The site on this MOSC domain-containing protein from Pseudomonadota poses a mixed chemical problem: a binder must cover strands bearing both greasy and polar side chains, along with neighbouring loops and helices rich in charge. The starting design is a 63-residue helical minibinder. All structures and binding effects described here are computed, and none is measured.

Target sequence: MRIEFLYRYPVKGLSAEAIEAAEVEEGGAIPWDRAFALAQGDAGFDPAAPGWLPKANFMCQARNARIAALSSVFDPRSGQLMIRAPDGTGVAANALTEPGRAEIGAFLTSWLGEEARGEPRFHYVPGHMFSDQRPKVVSLINIASLRDYEAKVGARRHRRRFRANVWFSGAPAWAERDWVGQTLQLGGATVRVVKGIVRCPATQVNPETAQRDADPVAELRELYGHTELGVHAEVIEAGRFAMGDAMELLGD

Starting binder: DDDDAYLALEIALLRAFDKAQRAGDKKAMDFVKKVFMAARKEYIKLQEKEDKSGGKKSKKKKR

Each trial alters the parent, the best design up to that point. Residues belong to the binder unless identified as the target's.

## Trial 1: L14F

L14, in helix 1, packs against target S71, S72, V73 and R84. Predicted affinity falls sharply with L14F. The ring keeps these contacts and reaches target M82, but R15 loses M82 and D18 loses target A92. The bulkier side chain may disturb its neighbours' fit.

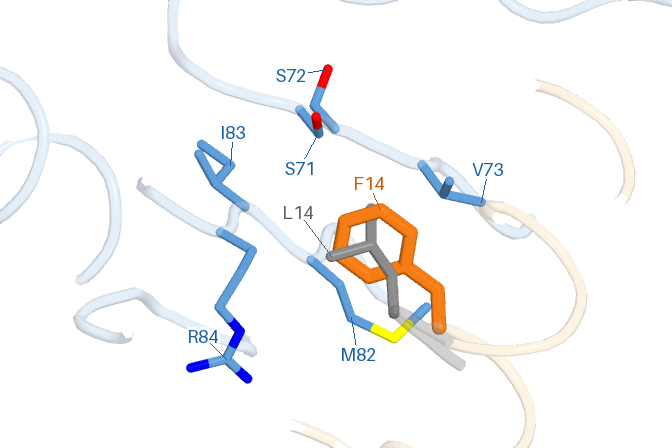
L14F beside target S71, V73, M82 and R84, with the old side chain gray, the new one orange and target residues blue. These views use one predicted model apiece and draw its polar contacts as dashes; a bond that most other predictions lack is treated as absent in the text.

## Trial 2: K33R/F36L/R40W/E50D

In helix 2, K33 touches target G88, F36 packs against target S71 and R84, and E50 pairs with target R156. R40 hydrogen-bonds to target S71 and the backbone of target A69 and E208. The model suggests that these changes diminish binding. The binder docks differently, with R33 pairing with target E208, L36 and W40 against target R156, and D50 free. Losing the R40 hydrogen bonds may contribute.

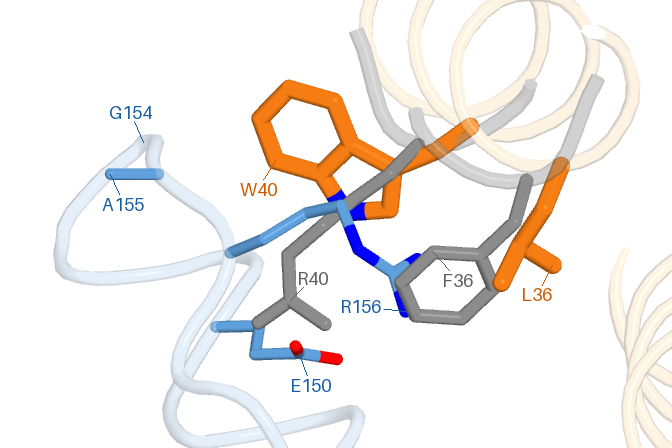
R40W and F36L near target G154, A155 and R156, with the old binder laid onto the new pose.

## Trial 3: D3T/E10K/K33E/K59Q

D3 forms a salt bridge with target R159, and E10 hydrogen-bonds to target S71. K33 touches target G88, while K59 has no stable partner. The predicted effect is a large loss of binding. K10 and E33 find salt bridges to target E208 and R84, but T3 cannot pair with R159, and K10 gives up S71 and approaches the like charge of target R160. The new pairs apparently fail to compensate.

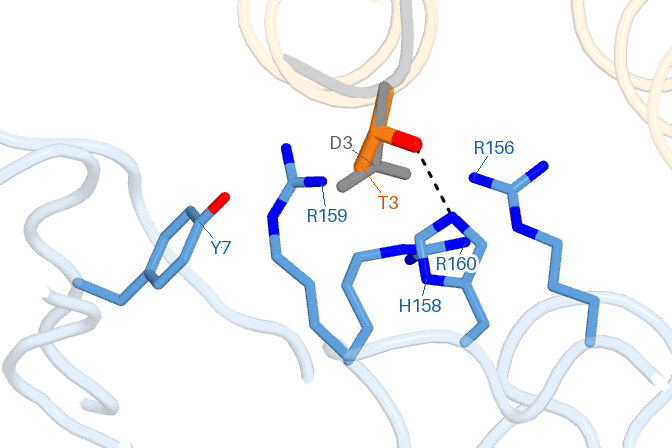
D3T beside target H158, R159 and R160.

## Trial 4: M37Y

M37 rests on target D87. Modelled in complex, M37Y appears a much weaker binder. The tyrosine only grazes target P86, and R40 loses its hydrogen bond to the backbone of target E208. A rigid ring probably follows this loop less well than flexible methionine.

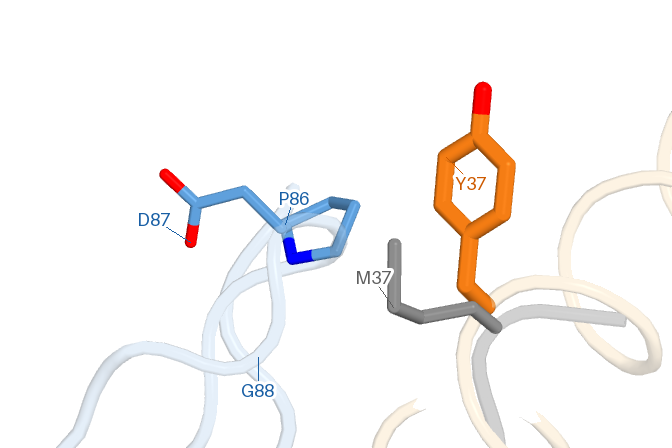
M37Y beside target P86, D87 and G88.

## Trial 5: D18W/F36E/E50D/D51V

D18 hydrogen-bonds to target Q80, F36 packs against target S71 and R84, and E50 pairs with target R156, which D51 only brushes. The variant is predicted to bind less tightly than the parent. The pose shifts: W18 spreads over target M82 and G90 to A92, E36 pairs with R84, and D50 retains R156. Lost hydrogen bonds from position 18 to Q80 and from E10 to S71 may outweigh the added packing.

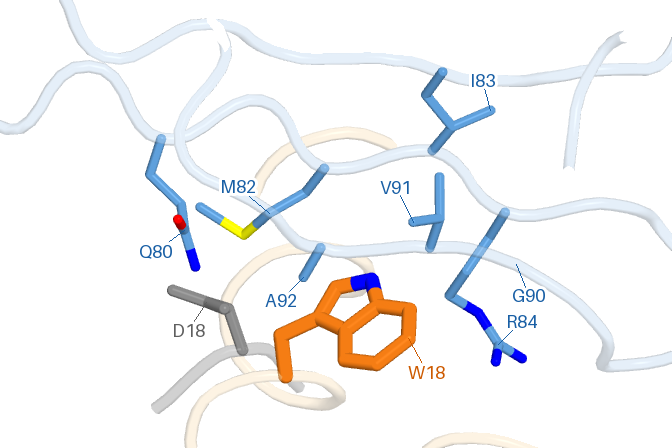
D18W beside target Q80, M82, V91 and A92.

## Trial 6: D18V/R22F/F36Y/K59P

D18 bonds to target Q80, which R22 skims; F36 lies against target S71 and R84, and K59 is free. Computed affinity drops far below the parent's. No reliable pose emerges, so contacts cannot explain the loss, although valine cannot supply the hydrogen bond of D18.

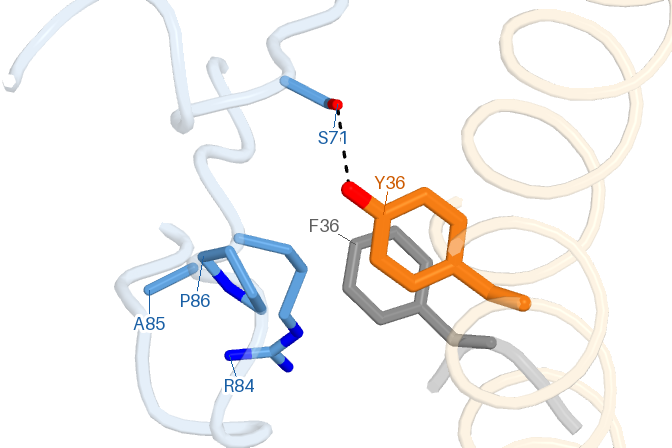
F36Y near target S71, R84 and P86.

## Trial 7: Y6H/I11W/L14F/R40K

Y6 grazes target E208, I11 and L14 share target V73, and R40 bonds to target S71 and nearby backbone. According to the model, the set likely diminishes binding greatly. The binder's placement is uncertain. L14F is unfavorable alone, and a second large ring nearby may add crowding.

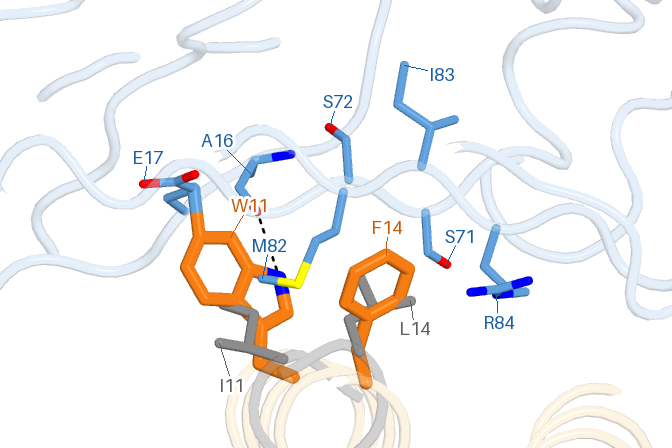
L14F and I11W near target S71, S72, M82 and R84.

## Trial 8: D3L

D3, at the start of helix 1, hydrogen-bonds to target H158 and pairs with target R159. D3L greatly reduces predicted binding. Leucine packs against target H158, R159 and R160 but makes neither polar interaction. As with D3T, this basic patch seems to need a carboxylate.

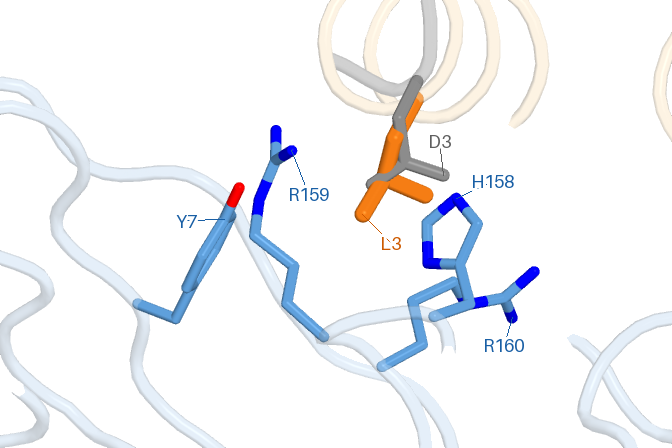
D3L beside target H158, R159 and R160.

## Trial 9: G54Y

G54, in the loop after helix 2, has no lasting target contact. In the modelled complex, G54Y appears the stronger binder, and it becomes the parent. Tyrosine packs against target E150, G154, A155 and R156 and hydrogen-bonds to the backbone of target E150 and A151. Q47 also gains a backbone hydrogen bond with R156. The ring probably helps by extending the interface onto unused surface.

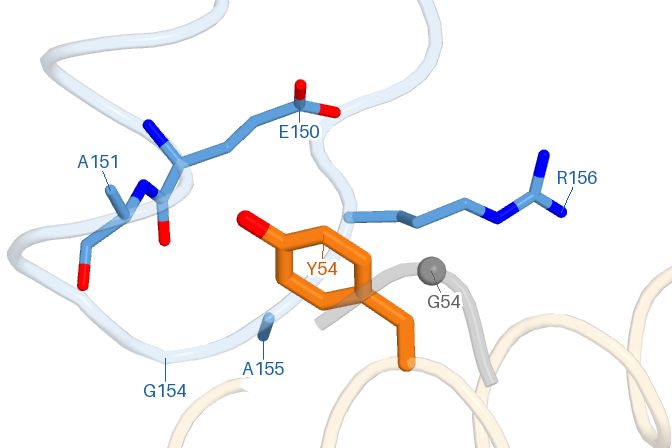
G54Y beside target E150, A151, G154, A155 and R156.

## Trial 10: F17M/K33L/E50L/K62Y

F17 packs against target R84, K33 touches target G88, E50 pairs with target R156, and K62 brushes target A151 and K152. The variant is predicted to bind more tightly, and all four changes are carried forward. M17 keeps R84, L33 covers both R84 and G88, L50 packs against R156, and Y62 is free. Nonpolar packing along the arginine side chains, with less positive charge near R84, may help, but no change is tested alone.

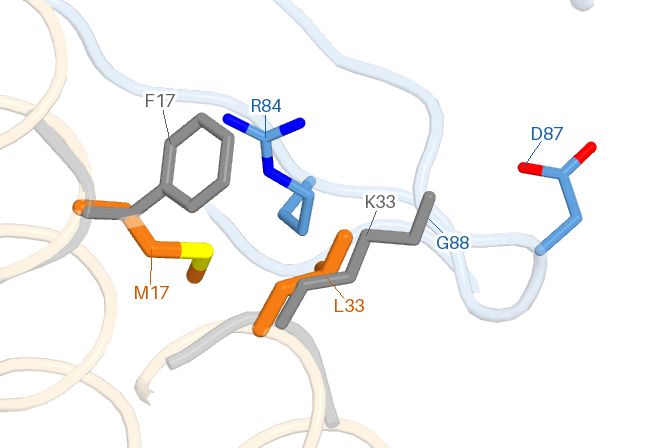
K33L and F17M beside target R84, D87 and G88.

## Trial 11: L7I

L7, in helix 1, lies against target R160. Predicted affinity decreases with L7I. Isoleucine keeps that contact, but D3 loses its salt bridge to target R159. Branching close to the backbone may nudge this end of the helix.

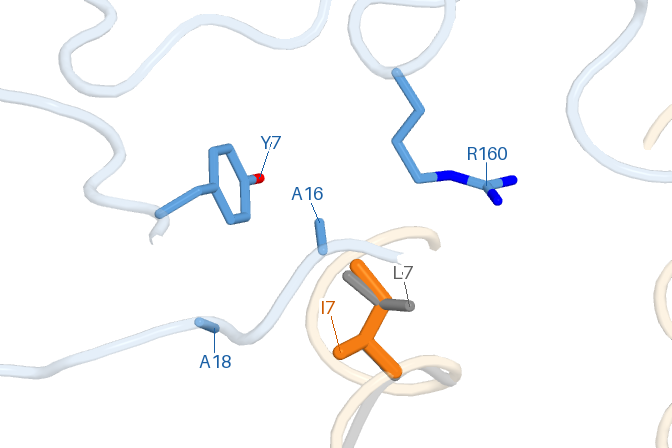
L7I near target Y7, A16 and R160.

## Trial 12: D1T/L50I/D51N/Y54E

D1 and D51 form salt bridges with target R159 and R156 respectively, L50 packs against R156, and Y54 covers target E150 and G154 to R156. The model indicates much weaker binding and gives no dependable pose. Removing those salt bridges and replacing the ring with an acid near E150 are plausible causes.

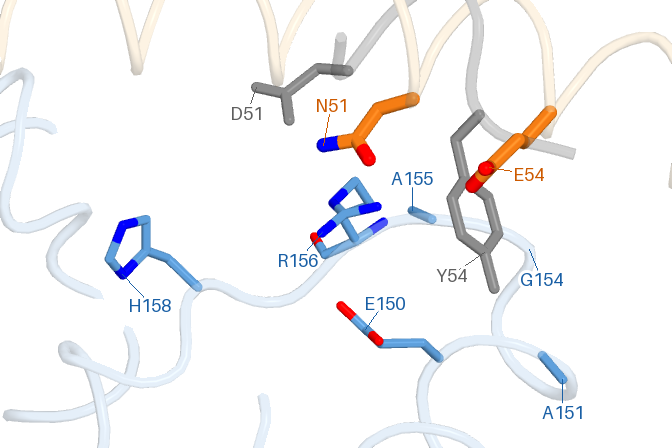
Y54E and D51N near target E150, G154 and R156.

## Trial 13: L14D/R22Q/Q47M/Y54F

L14 sits against target S71 to V73 and R84, and R22 skims target Q80. Q47 hydrogen-bonds to target R156, and Y54 to the backbone of target A151. Together the changes sharply reduce predicted binding. The pose is unresolved, but burying a charge at position 14 is probably costly, and M47 and F54 give up hydrogen-bonding groups.

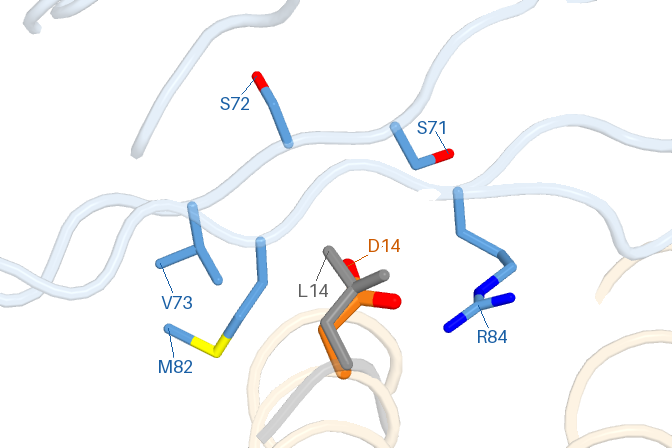
L14D near target S71, V73 and R84, with the variant laid onto the earlier design's pose.

## Trial 14: L14H

L14 packs between target V73 and R84, alongside target S71 and S72. The modelled L14H variant appears a far weaker binder, and it cannot be placed with confidence. This isolated change suggests that a polar ring is a poor substitute for compact, nonpolar leucine.

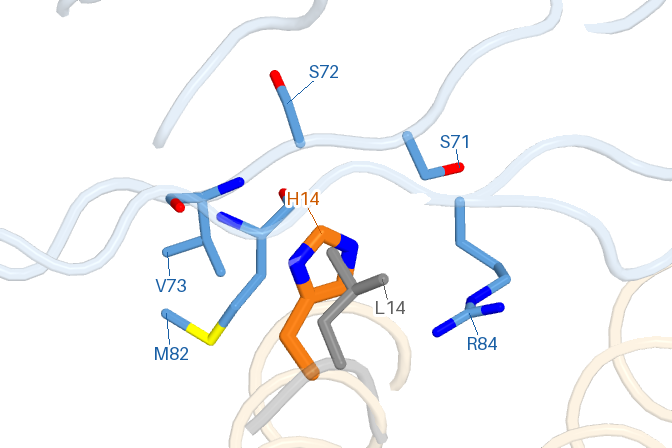
L14H near target S71, V73 and R84, with the variant laid onto the earlier design's pose.

## Trial 15: I11L/L14W/M37K/Q47Y

I11 and L14 meet target V73, M37 rests on target D87, and Q47 bonds to target R156. The complex is predicted to be much less tight than the parent's, and its geometry is uncertain. Tryptophan may overfill position 14, as phenylalanine seems to, though the other changes could contribute.

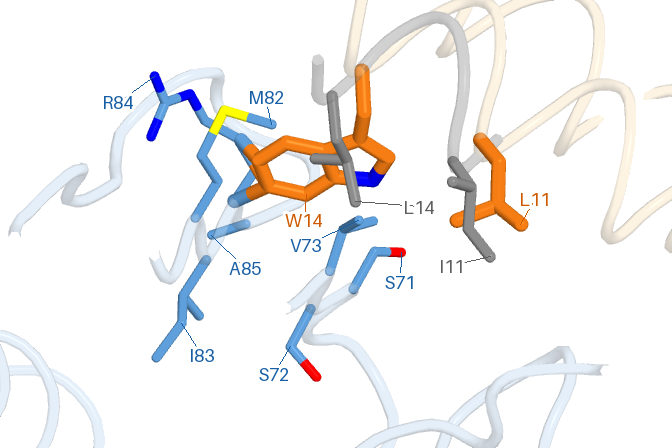
L14W and I11L near target S71, V73, M82 and R84.

## Trial 16: L14N/M17D/R40Q/Q47F

L14 and M17 flank target R84, R40 bonds to the backbone of target E208, and Q47 bonds to target R156. Computed affinity decreases steeply, and no credible pose remains. Polar residues at 14 and 17 would remove much of the nonpolar face of helix 1, which may account for part of the loss.

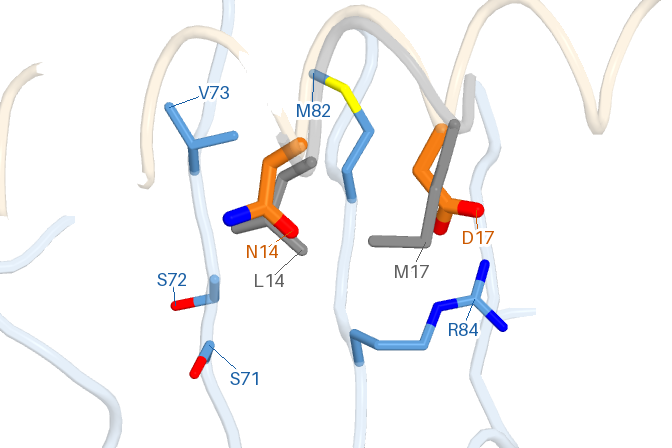
L14N and M17D near target V73, M82 and R84, with the variant laid onto the earlier design's pose.

## Trial 17: D3V/L33G/F36L/R40E

D3 pairs with target R159 and R160, L33 and F36 pack against target R84, and R40 bonds to the backbone of target E208. The model points to greatly diminished binding, without a trustworthy pose. Likely liabilities are the lost carboxylate at position 3, reduced packing around R84 and a new acid near E208.

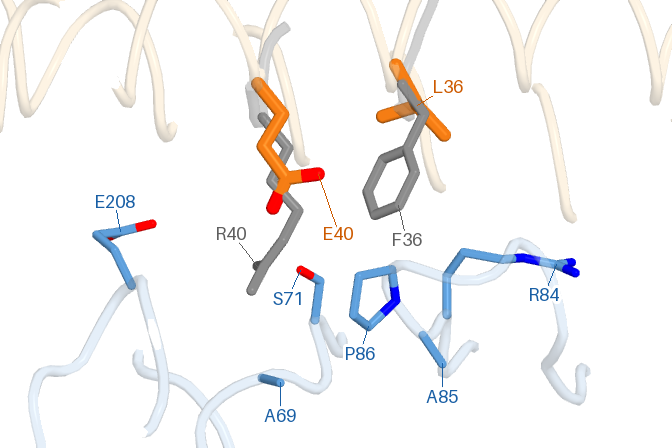
R40E and F36L near target S71, R84, P86 and E208, with the variant laid onto the earlier design's pose.

## What the target favors

The best design is that of trial 10, carrying F17M/K33L/E50L/G54Y/K62Y. Its interface is modelled with confidence, and it is predicted to bind far better than the starting design.

Final binder: DDDDAYLALEIALLRAMDKAQRAGDKKAMDFVLKVFMAARKEYIKLQEKLDKSYGKKSKKKYR

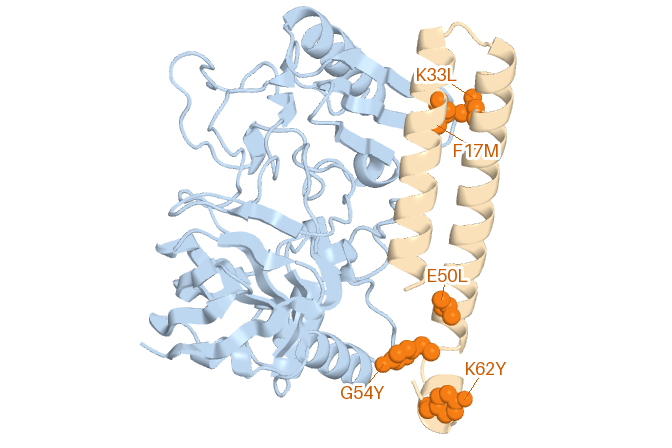
The final complex, with the target pale blue, the binder pale orange and side chains that differ from the start as orange spheres.

The predictions favor a snug nonpolar centre on the target strands. I11 and L14 cover target V73, while M17, L33 and F36 surround target R84. Leucine is preferred at 14, where every variant with an aromatic, polar or charged replacement fares far worse, although only phenylalanine and histidine are tested alone.

Around this centre, the models favor acids at 1, 3 and 4 facing target R159 and R160, with the clearest evidence for D3. They prefer leucine to isoleucine at 7 and methionine to tyrosine at 37. E10, D18 and R40 supply hydrogen bonds to target S71, Q80 and the E208 backbone, though their replacements are tested only in combination. At the far end, Q47, L50 and D51 engage target R156, and tyrosine at 54 adds both packing and backbone hydrogen bonding.

The predictions argue against enlarging or polarizing the centre, trading the D3 charge for hydrophobic contact, and stripping the polar groups at the rim. The one gain traceable to a single change comes from reaching unused surface while keeping the existing interface in place.